# Side-chain requirements for a minibinder against an Apibacter muscae monooxygenase

The target was the antibiotic biosynthesis monooxygenase of Apibacter muscae.

Target sequence: MVTVIAKITAKKDKINEVEKLLQSLIAPTLMEIGCKQYDLYRNITDNNIFFFHEIWNHKKYLDIHLKTERFLKTTQEITPLLECPIEISLVNKIIN

Starting minibinder: QNHSDEDEMSEEEKAAKMKMLNQLMAQLRQKLKILKKMLKGSTDPKEKKKLKKMIDKVQMMIFAAQIMLIMAQ

A model of the two together, with the target as the first chain:
Amino acid sequence: MVTVIAKITAKKDKINEVEKLLQSLIAPTLMEIGCKQYDLYRNITDNNIFFFHEIWNHKKYLDIHLKTERFLKTTQEITPLLECPIEISLVNKIIN
Amino acid sequence: QNHSDEDEMSEEEKAAKMKMLNQLMAQLRQKLKILKKMLKGSTDPKEKKKLKKMIDKVQMMIFAAQIMLIMAQ
């Protein structure tokens, strides 16, 4: 399993447009083979900051997702609306 | 001497690609920092528009490099 945390920081005057673009990815991505989780969050204190929390059954499905026309087109549209580049981390769950 | 050459070459090629992508990322992030500083100090609307376009392009290049790093994993 592969866990991804992505942080997206919208320009302050583009928050709603960024949110709509990010929301448009949720339902289609959940339908992709190997996607187990694709959740979108807004930071409580800085409302221009969003997080994706993603779980993929295997790295190969994440790689396929990153090559989809939908993902590439959405990231192209969203980039000029962002304050800084998207921060993407592949992480391991710490298990107790 | 040369047993596991395929494994060593694959690991070596992967490491070289990741090193190259990390070096490119560092260069692009430095360019982005410079462009943002120029934008902050600019008072010419035409120059600001050009700088904003350059910033967007560099941000796309950084994103593309991040994706290549993920796929190289």
């Amino acid at each position: 399993m592969v866990t991804v945390i992505a942080k997206i920081t919208a320009k302050k005057d583009k928050i709603n447009e960024v949110e709509k673009l990010l929301q448009s990815l949720i339902a289609p991505t959940l339908m992709e083979i190997g996607c187990k989780q694709y959740d979108l969050y807004r930071n409580i204190t800085d409302n221009n900051i969003f997080f994706f929390h993603e779980i993929w059954n295997h790295k190969k499905y994440l790689d396929i997702h990153l090559k989809t026309e939908r993902f590439l087109k959405t990231t192209q549209e969203i980039t000029p609306l962002l304050e800084c580049p998207i921060e993407i981390s592949l992480v391991n769950k710490i298990i107790n | 001497q040369n047993h596991s050459d395929e494994d060593e070459m694959s690991e070596e090629e992967k490491a070289a690609k990741m090193k190259m992508l990390n070096q490119l990322m560092a260069q692009l992030r430095q360019k982005l920092k410079i462009l943002k500083k120029m934008l902050k100090g600019s008072t010419d609307p035409k120059e600001k528009k050009k700088l904003k376009k350059m910033i967007d392009k560099v941000q796309m290049m950084i994103f593309a490099a991040q994706i290549m790093l993920i796929m190289a994993q």

All structures were predicted, and all binding outcomes were computed from them rather than measured.

## The target's Thr75 to Ile88 stretch

The first variant placed glutamate in place of Arg29, in the binder's first helix, and tryptophan in place of Phe63, in its second. Relative to the starting design, the initial incumbent, these changes greatly weakened the predicted association, and no reliable pose emerged. Arg29 had only grazed the target's Pro85, whereas Phe63 had nestled among the target's Phe71, Thr75, Ile86 and Ile88. The larger indole may have overfilled that site, although the charge reversal at position 29 could also have been responsible.

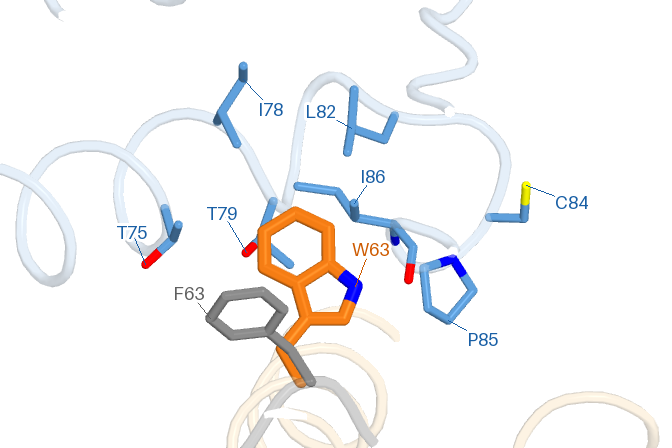
Tryptophan in place of Phe63 near the target's Thr75, Thr79 and Ile86, with the old side chain gray, the new one orange and target residues blue. Throughout, dashed lines are the polar contacts of just the one model drawn; only those that persist from model to model count as bonds in the text.

The reading for glutamine in place of Asp56, in the binder's second helix, was a probable loss in predicted affinity. Both side chains rested on the target's Pro80, but the binder's Gln59 lost its hydrogen bond to the backbone of target Thr79 and its contact with target Pro85. The longer side chain may have disturbed how this part of the helix was seated.

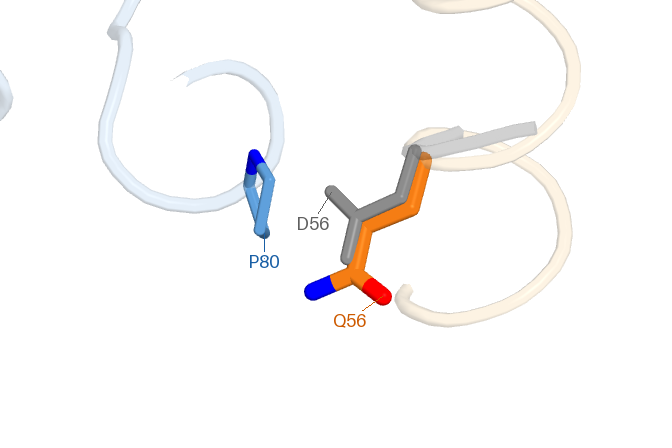
Glutamine in place of Asp56, beside the target's Pro80.

With tryptophan in place of Asp56, the complex was expected to form far less readily. The indole reached the target's Thr79 as well as Pro80, and the binder's Gln59 now leaned on Thr79, but Gln59 again gave up its hydrogen bond and its contact with Pro85. The penalty at position 56 thus appeared to grow with bulk, even when that bulk touched more of the target.

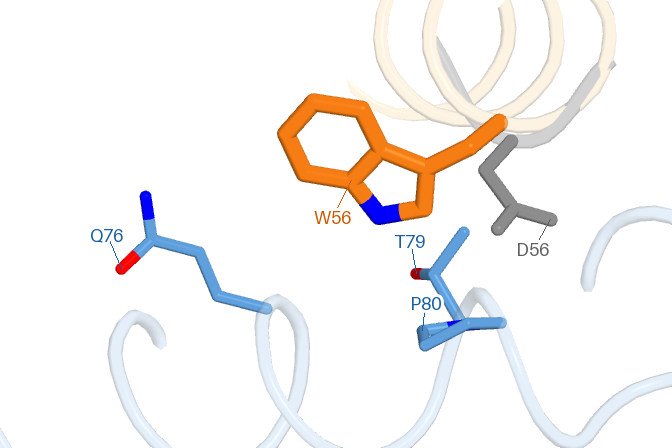
Tryptophan in place of Asp56, with the target's Gln76, Thr79 and Pro80.

Lysine in place of Ile62, in the second helix, greatly weakened the modelled association. Isoleucine had lain against the target's Pro85, and with lysine the binder could not be placed with confidence. A proline ring offers a nonpolar surface and nothing to compensate a charge, which probably made it a poor partner for lysine.

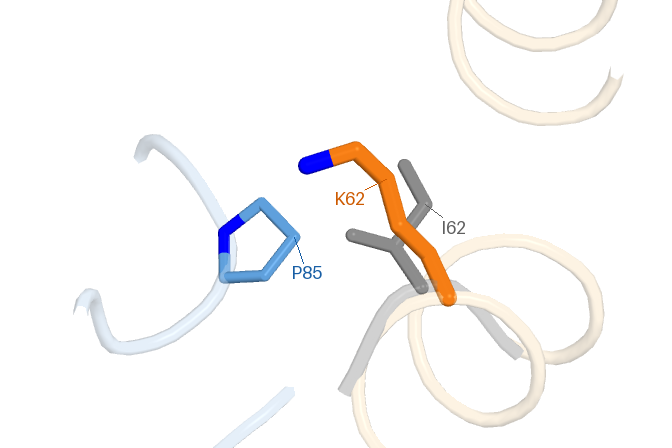
Lysine in place of Ile62, near the target's Pro85.

For glutamate in place of Lys36, in the first helix, the prediction was a likely drop in affinity. Lysine had formed a hydrogen bond to the backbone of the target's Glu83. Glutamate kept no consistent contact, and the bond from binder Gln59 to target Thr79 also disappeared. A carboxylate cannot donate to a backbone carbonyl, and it may have been repelled by the acidic side chain of Glu83.

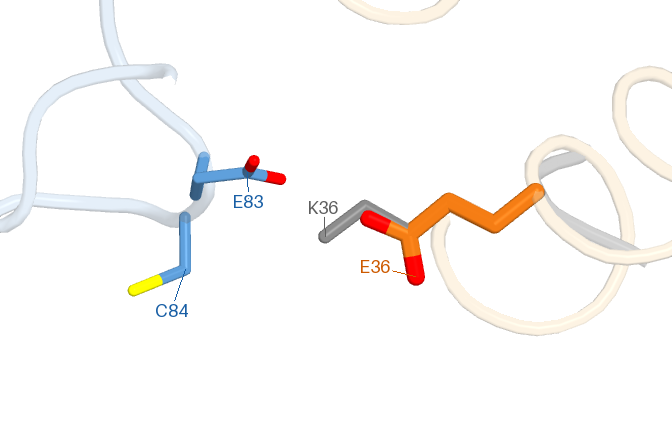
Glutamate in place of Lys36, with the target's Glu83 and Cys84.

## The target's helical surface and Pro85

Given arginine in place of Met60 and lysine in place of Met71, both in the second helix, the binder was predicted to form its complex less readily. Arg60 preserved methionine's packing against the target's Gln76 and Thr79 and added a hydrogen bond to the Gln76 backbone. Lys71 bonded through its own backbone to target Lys59, but abandoned the packing on target Leu66 and Lys67 and brought a positive charge close to the latter. Elsewhere, binder Gln66 gained a bond to the backbone of target Ile88, while binder Asp56 left Pro80 and Gln59 lost its bond to Thr79. Repulsion at position 71 was a plausible cause, though the two changes could not be separated.

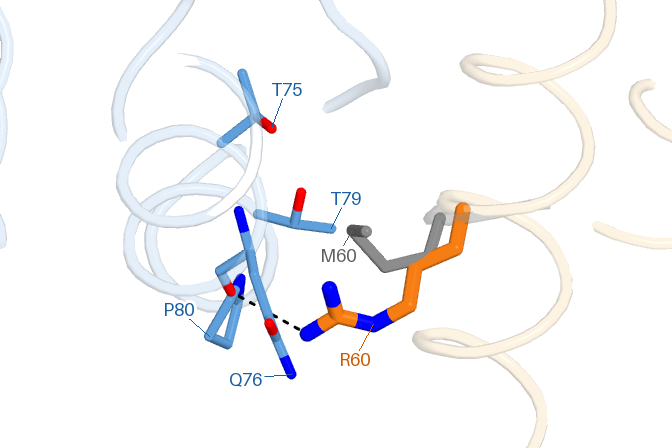
Arginine in place of Met60, with the target's Thr75, Gln76, Thr79 and Pro80.

Methionine in place of Leu32, in the first helix, together with leucine in place of Ile67, in the second, did not appreciably alter the predicted association. Position 32 lost steady contact with the target's Pro85, while Leu67 retained target Leu66 and also reached target Phe71. Binder Gln59 additionally settled against target Thr79. These conservative exchanges were either individually minor or mutually offsetting, and neither was kept.

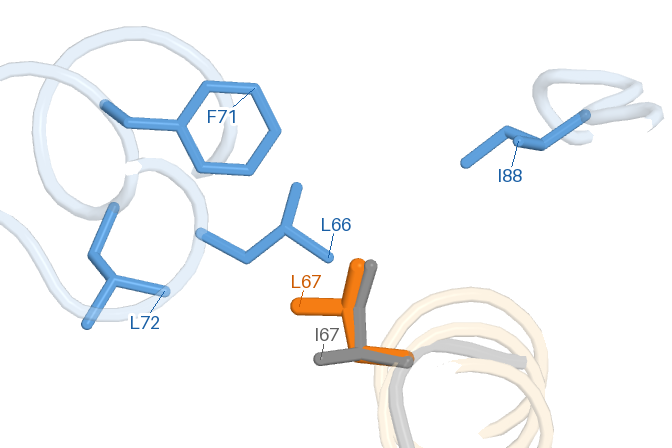
Leucine in place of Ile67, among the target's Leu66, Phe71, Leu72 and Ile88.

Taken alone, methionine in place of Leu32 probably made no real difference to computed affinity. It only brushed the target's Pro85, against which leucine had packed. That contact therefore seemed to contribute little, which suggested in turn that Leu67 had been nearly neutral in the preceding variant.

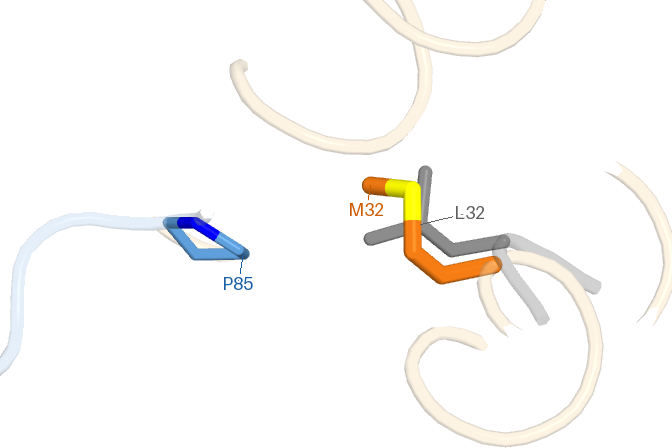
Methionine in place of Leu32, near the target's Pro85.

With asparagine in place of Met71, the complex was expected to form less readily. The residue's backbone bonded to the target's Lys59, but the short, polar side chain no longer covered target Leu66 and Lys67. Since asparagine is uncharged, the result suggested that losing nonpolar packing here was costly even without repulsion.

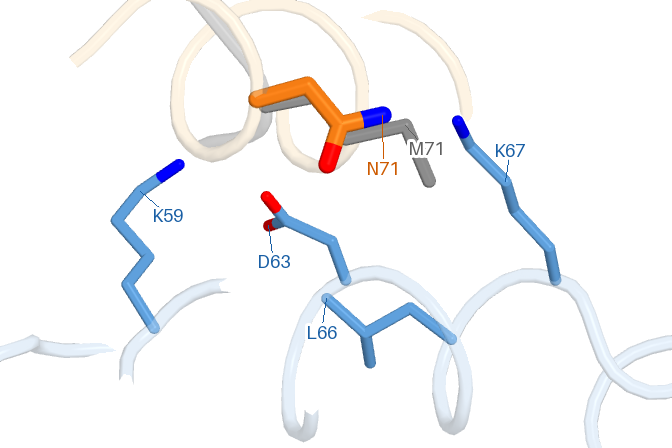
Asparagine in place of Met71, with the target's Lys59, Asp63, Leu66 and Lys67.

Relative to the incumbent, valine in place of Ile62 left the modelled association essentially unchanged. Valine still sat on the target's Pro85, and the binder's Gln66 gained both packing and a backbone hydrogen bond with target Ile88. Isoleucine's extra carbon was apparently dispensable, but the change was not retained.

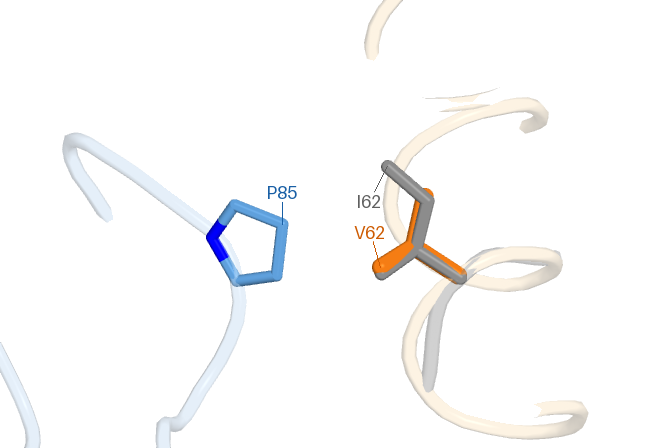
Valine in place of Ile62, beside the target's Pro85.

The reading for leucine in place of Ile62 was a probable loss in predicted affinity. Leucine scarcely met the target's Pro85, and although binder Gln66 came to rest on target Ile88, binder Ile70 parted from target Leu66. Hydrophobicity alone was evidently insufficient. Isoleucine and valine both branch at the beta carbon, which may have put nonpolar bulk where the proline could reach it.

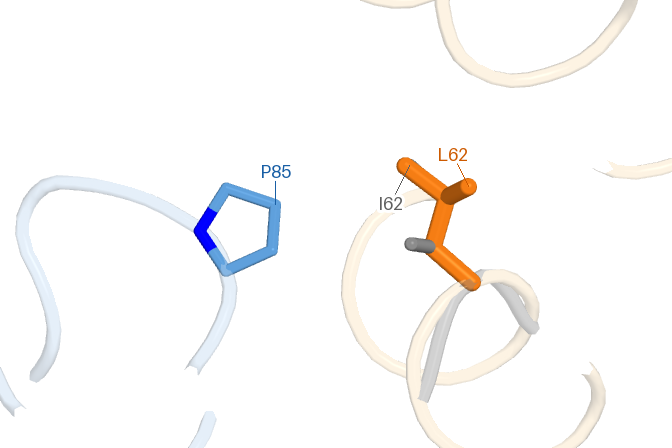
Leucine in place of Ile62, near the target's Pro85.

## The target's Gln76 to Pro85 patch and Leu90

With phenylalanine in place of Met60 and methionine in place of Gln73, at the binder's C-terminus, the complex was predicted to form more readily, and this variant became the incumbent. Phe60 lay against the target's Gln76 and Thr79, as methionine had. Whereas Gln73 had hardly touched target Lys59, Met73 packed against Leu90 in a target strand. Binder Gln66 also bonded to the backbone of target Ile88, and binder Ile67 reached target Phe71. A more rigid side chain at 60 or nonpolar cover for Leu90 could each have helped, but neither was examined alone.

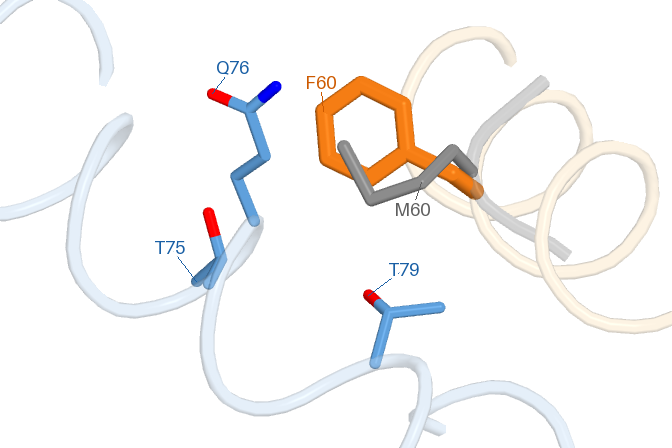
Phenylalanine in place of Met60, with the target's Thr75, Gln76 and Thr79.

Methionine in place of Gln59, in the second helix, strengthened the predicted association further and was carried forward. In the incumbent, glutamine had contacted the target's Cys84 and Pro85 but no longer made its earlier hydrogen bond to Thr79. Methionine kept those contacts and extended to target Thr79 and Leu82. A flexible, nonpolar side chain probably suited this largely hydrophobic recess better than an amide without a partner.

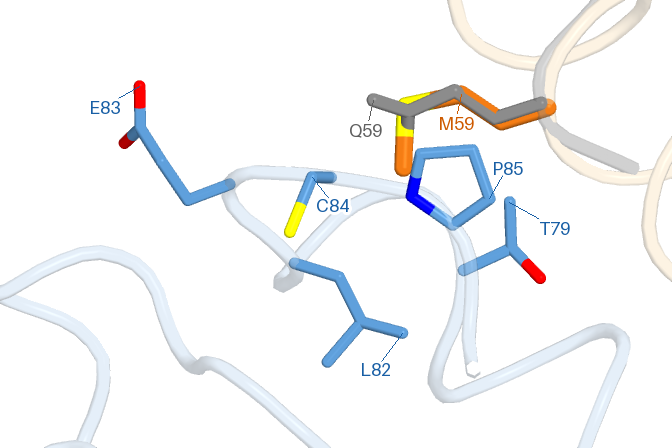
Methionine in place of Gln59, with the target's Thr79, Leu82, Glu83, Cys84 and Pro85.

For threonine in place of Met59 combined with leucine in place of Phe63, the prediction was little real difference in affinity, and the incumbent stood. Thr59 kept the target's Thr79 and Pro85 but lost Leu82 and Cys84. Leu63 kept the target's Thr75 and Ile86 but lost Phe71 and Ile88. The contacts did not explain why such reduced packing was tolerated.

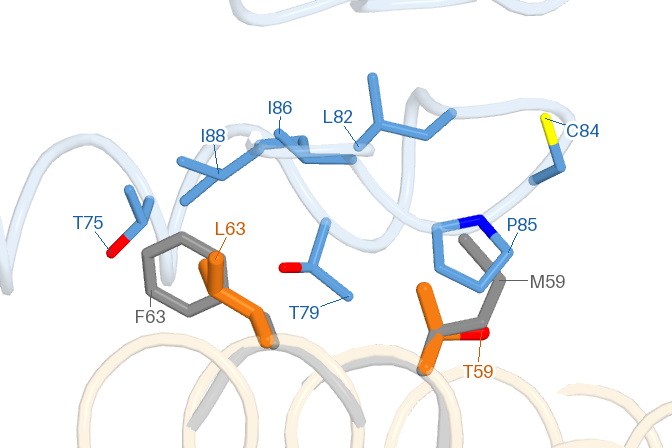
Threonine in place of Met59 and leucine in place of Phe63, with the target's Thr75, Thr79, Leu82, Cys84, Pro85, Ile86 and Ile88.

## The two ends of the contact surface

With isoleucine in place of Met71, the complex was expected to form about as readily, and methionine was retained. Isoleucine exchanged the target's Leu66 for Asp63, kept contact with target Lys67, and bonded through its backbone to target Lys59. The lysine and asparagine variants had made that same bond, so the distinguishing feature was probably a nonpolar side chain that still packed against this target helix.

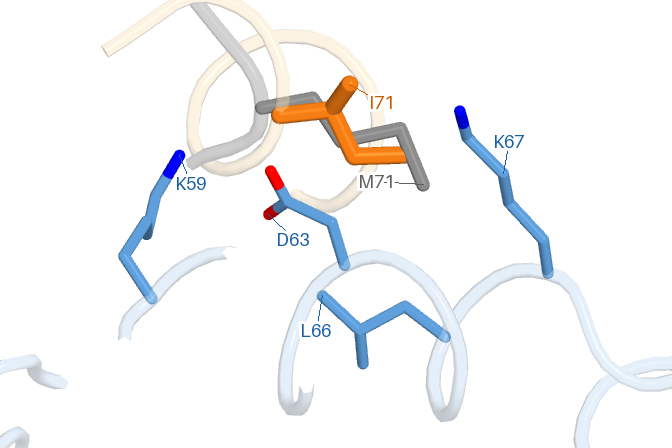
Isoleucine in place of Met71, with the target's Lys59, Asp63, Leu66 and Lys67.

Threonine in place of Asp56 did not noticeably alter the modelled association and was not adopted. Like aspartate, it rested on the target's Pro80. Considered alongside glutamine and tryptophan, it suggested that a short side chain mattered more here than a negative charge.

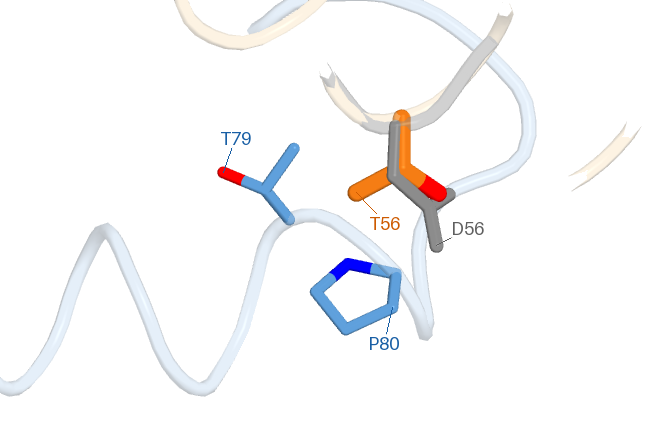
Threonine in place of Asp56, with the target's Thr79 and Pro80.

The reading for phenylalanine in place of Leu32 together with glutamine in place of Ile70, late in the second helix, was a likely decline in predicted affinity. Phe32 added the target's Cys84 to the Pro85 contact, binder Lys36 formed a salt bridge with target Glu83, and binder Gln66 packed against target Ile88. However, Gln70 lost isoleucine's contacts with target Leu66 and Ile88, keeping Leu90 and the backbone bond to Lys59, and binder Met73 slipped off Leu90. A polar amide in this hydrophobic cluster was the more plausible liability, although Phe32 could not be excluded.

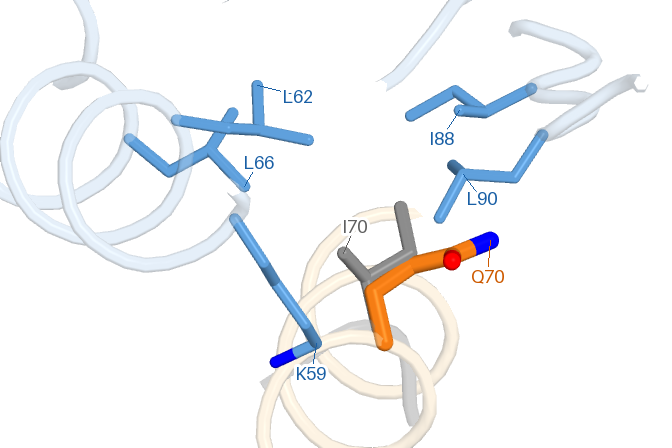
Glutamine in place of Ile70, among the target's Lys59, Leu62, Leu66, Ile88 and Leu90.

## The interface as a whole

The best design overall carried methionine in place of Gln59, phenylalanine in place of Met60 and methionine in place of Gln73. It was predicted to bind far better than the starting design, with a confidently modelled interface.

Final minibinder: QNHSDEDEMSEEEKAAKMKMLNQLMAQLRQKLKILKKMLKGSTDPKEKKKLKKMIDKVMFMIFAAQIMLIMAM

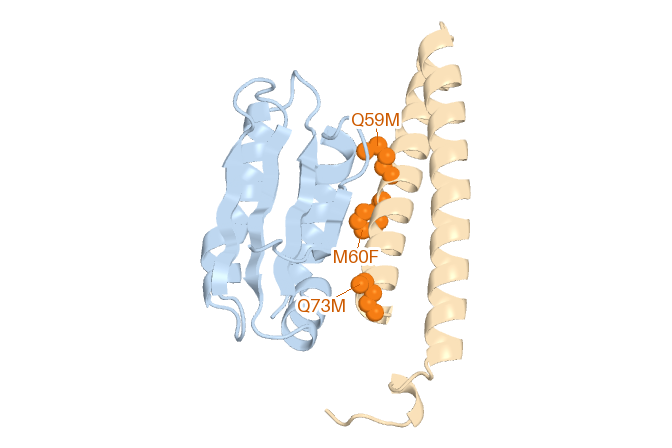
The final complex, with the target pale blue, the binder pale orange and the side chains that differ from the start shown as orange spheres.

The predictions favored a mainly nonpolar face on the binder's second helix. They supported methionine at binder position 59 over the target's Thr79, Leu82, Cys84 and Pro85, a beta-branched hydrophobic residue at 62 against target Pro85, and methionine or isoleucine at 71 beside target Lys67. Phe60 and Met73, on target Gln76 and Leu90 respectively, were favored as a pair. Binder Phe63, Ile67 and Ile70 covered the patch formed by the target's Leu66, Phe71 and Ile88, although smaller residues at 59 and 63 were tolerated together. Binder Lys36 and Gln66 supplied hydrogen bonds to the target backbone at Glu83, Ile86 and Ile88, and position 56 was best kept short.

The predictions disfavored long or bulky side chains at 56, lysine or leucine at 62, glutamate at 36 and asparagine at 71. Tryptophan at 63, glutamine at 70 and lysine at 71 also appeared worth avoiding, though each was seen only alongside a second change.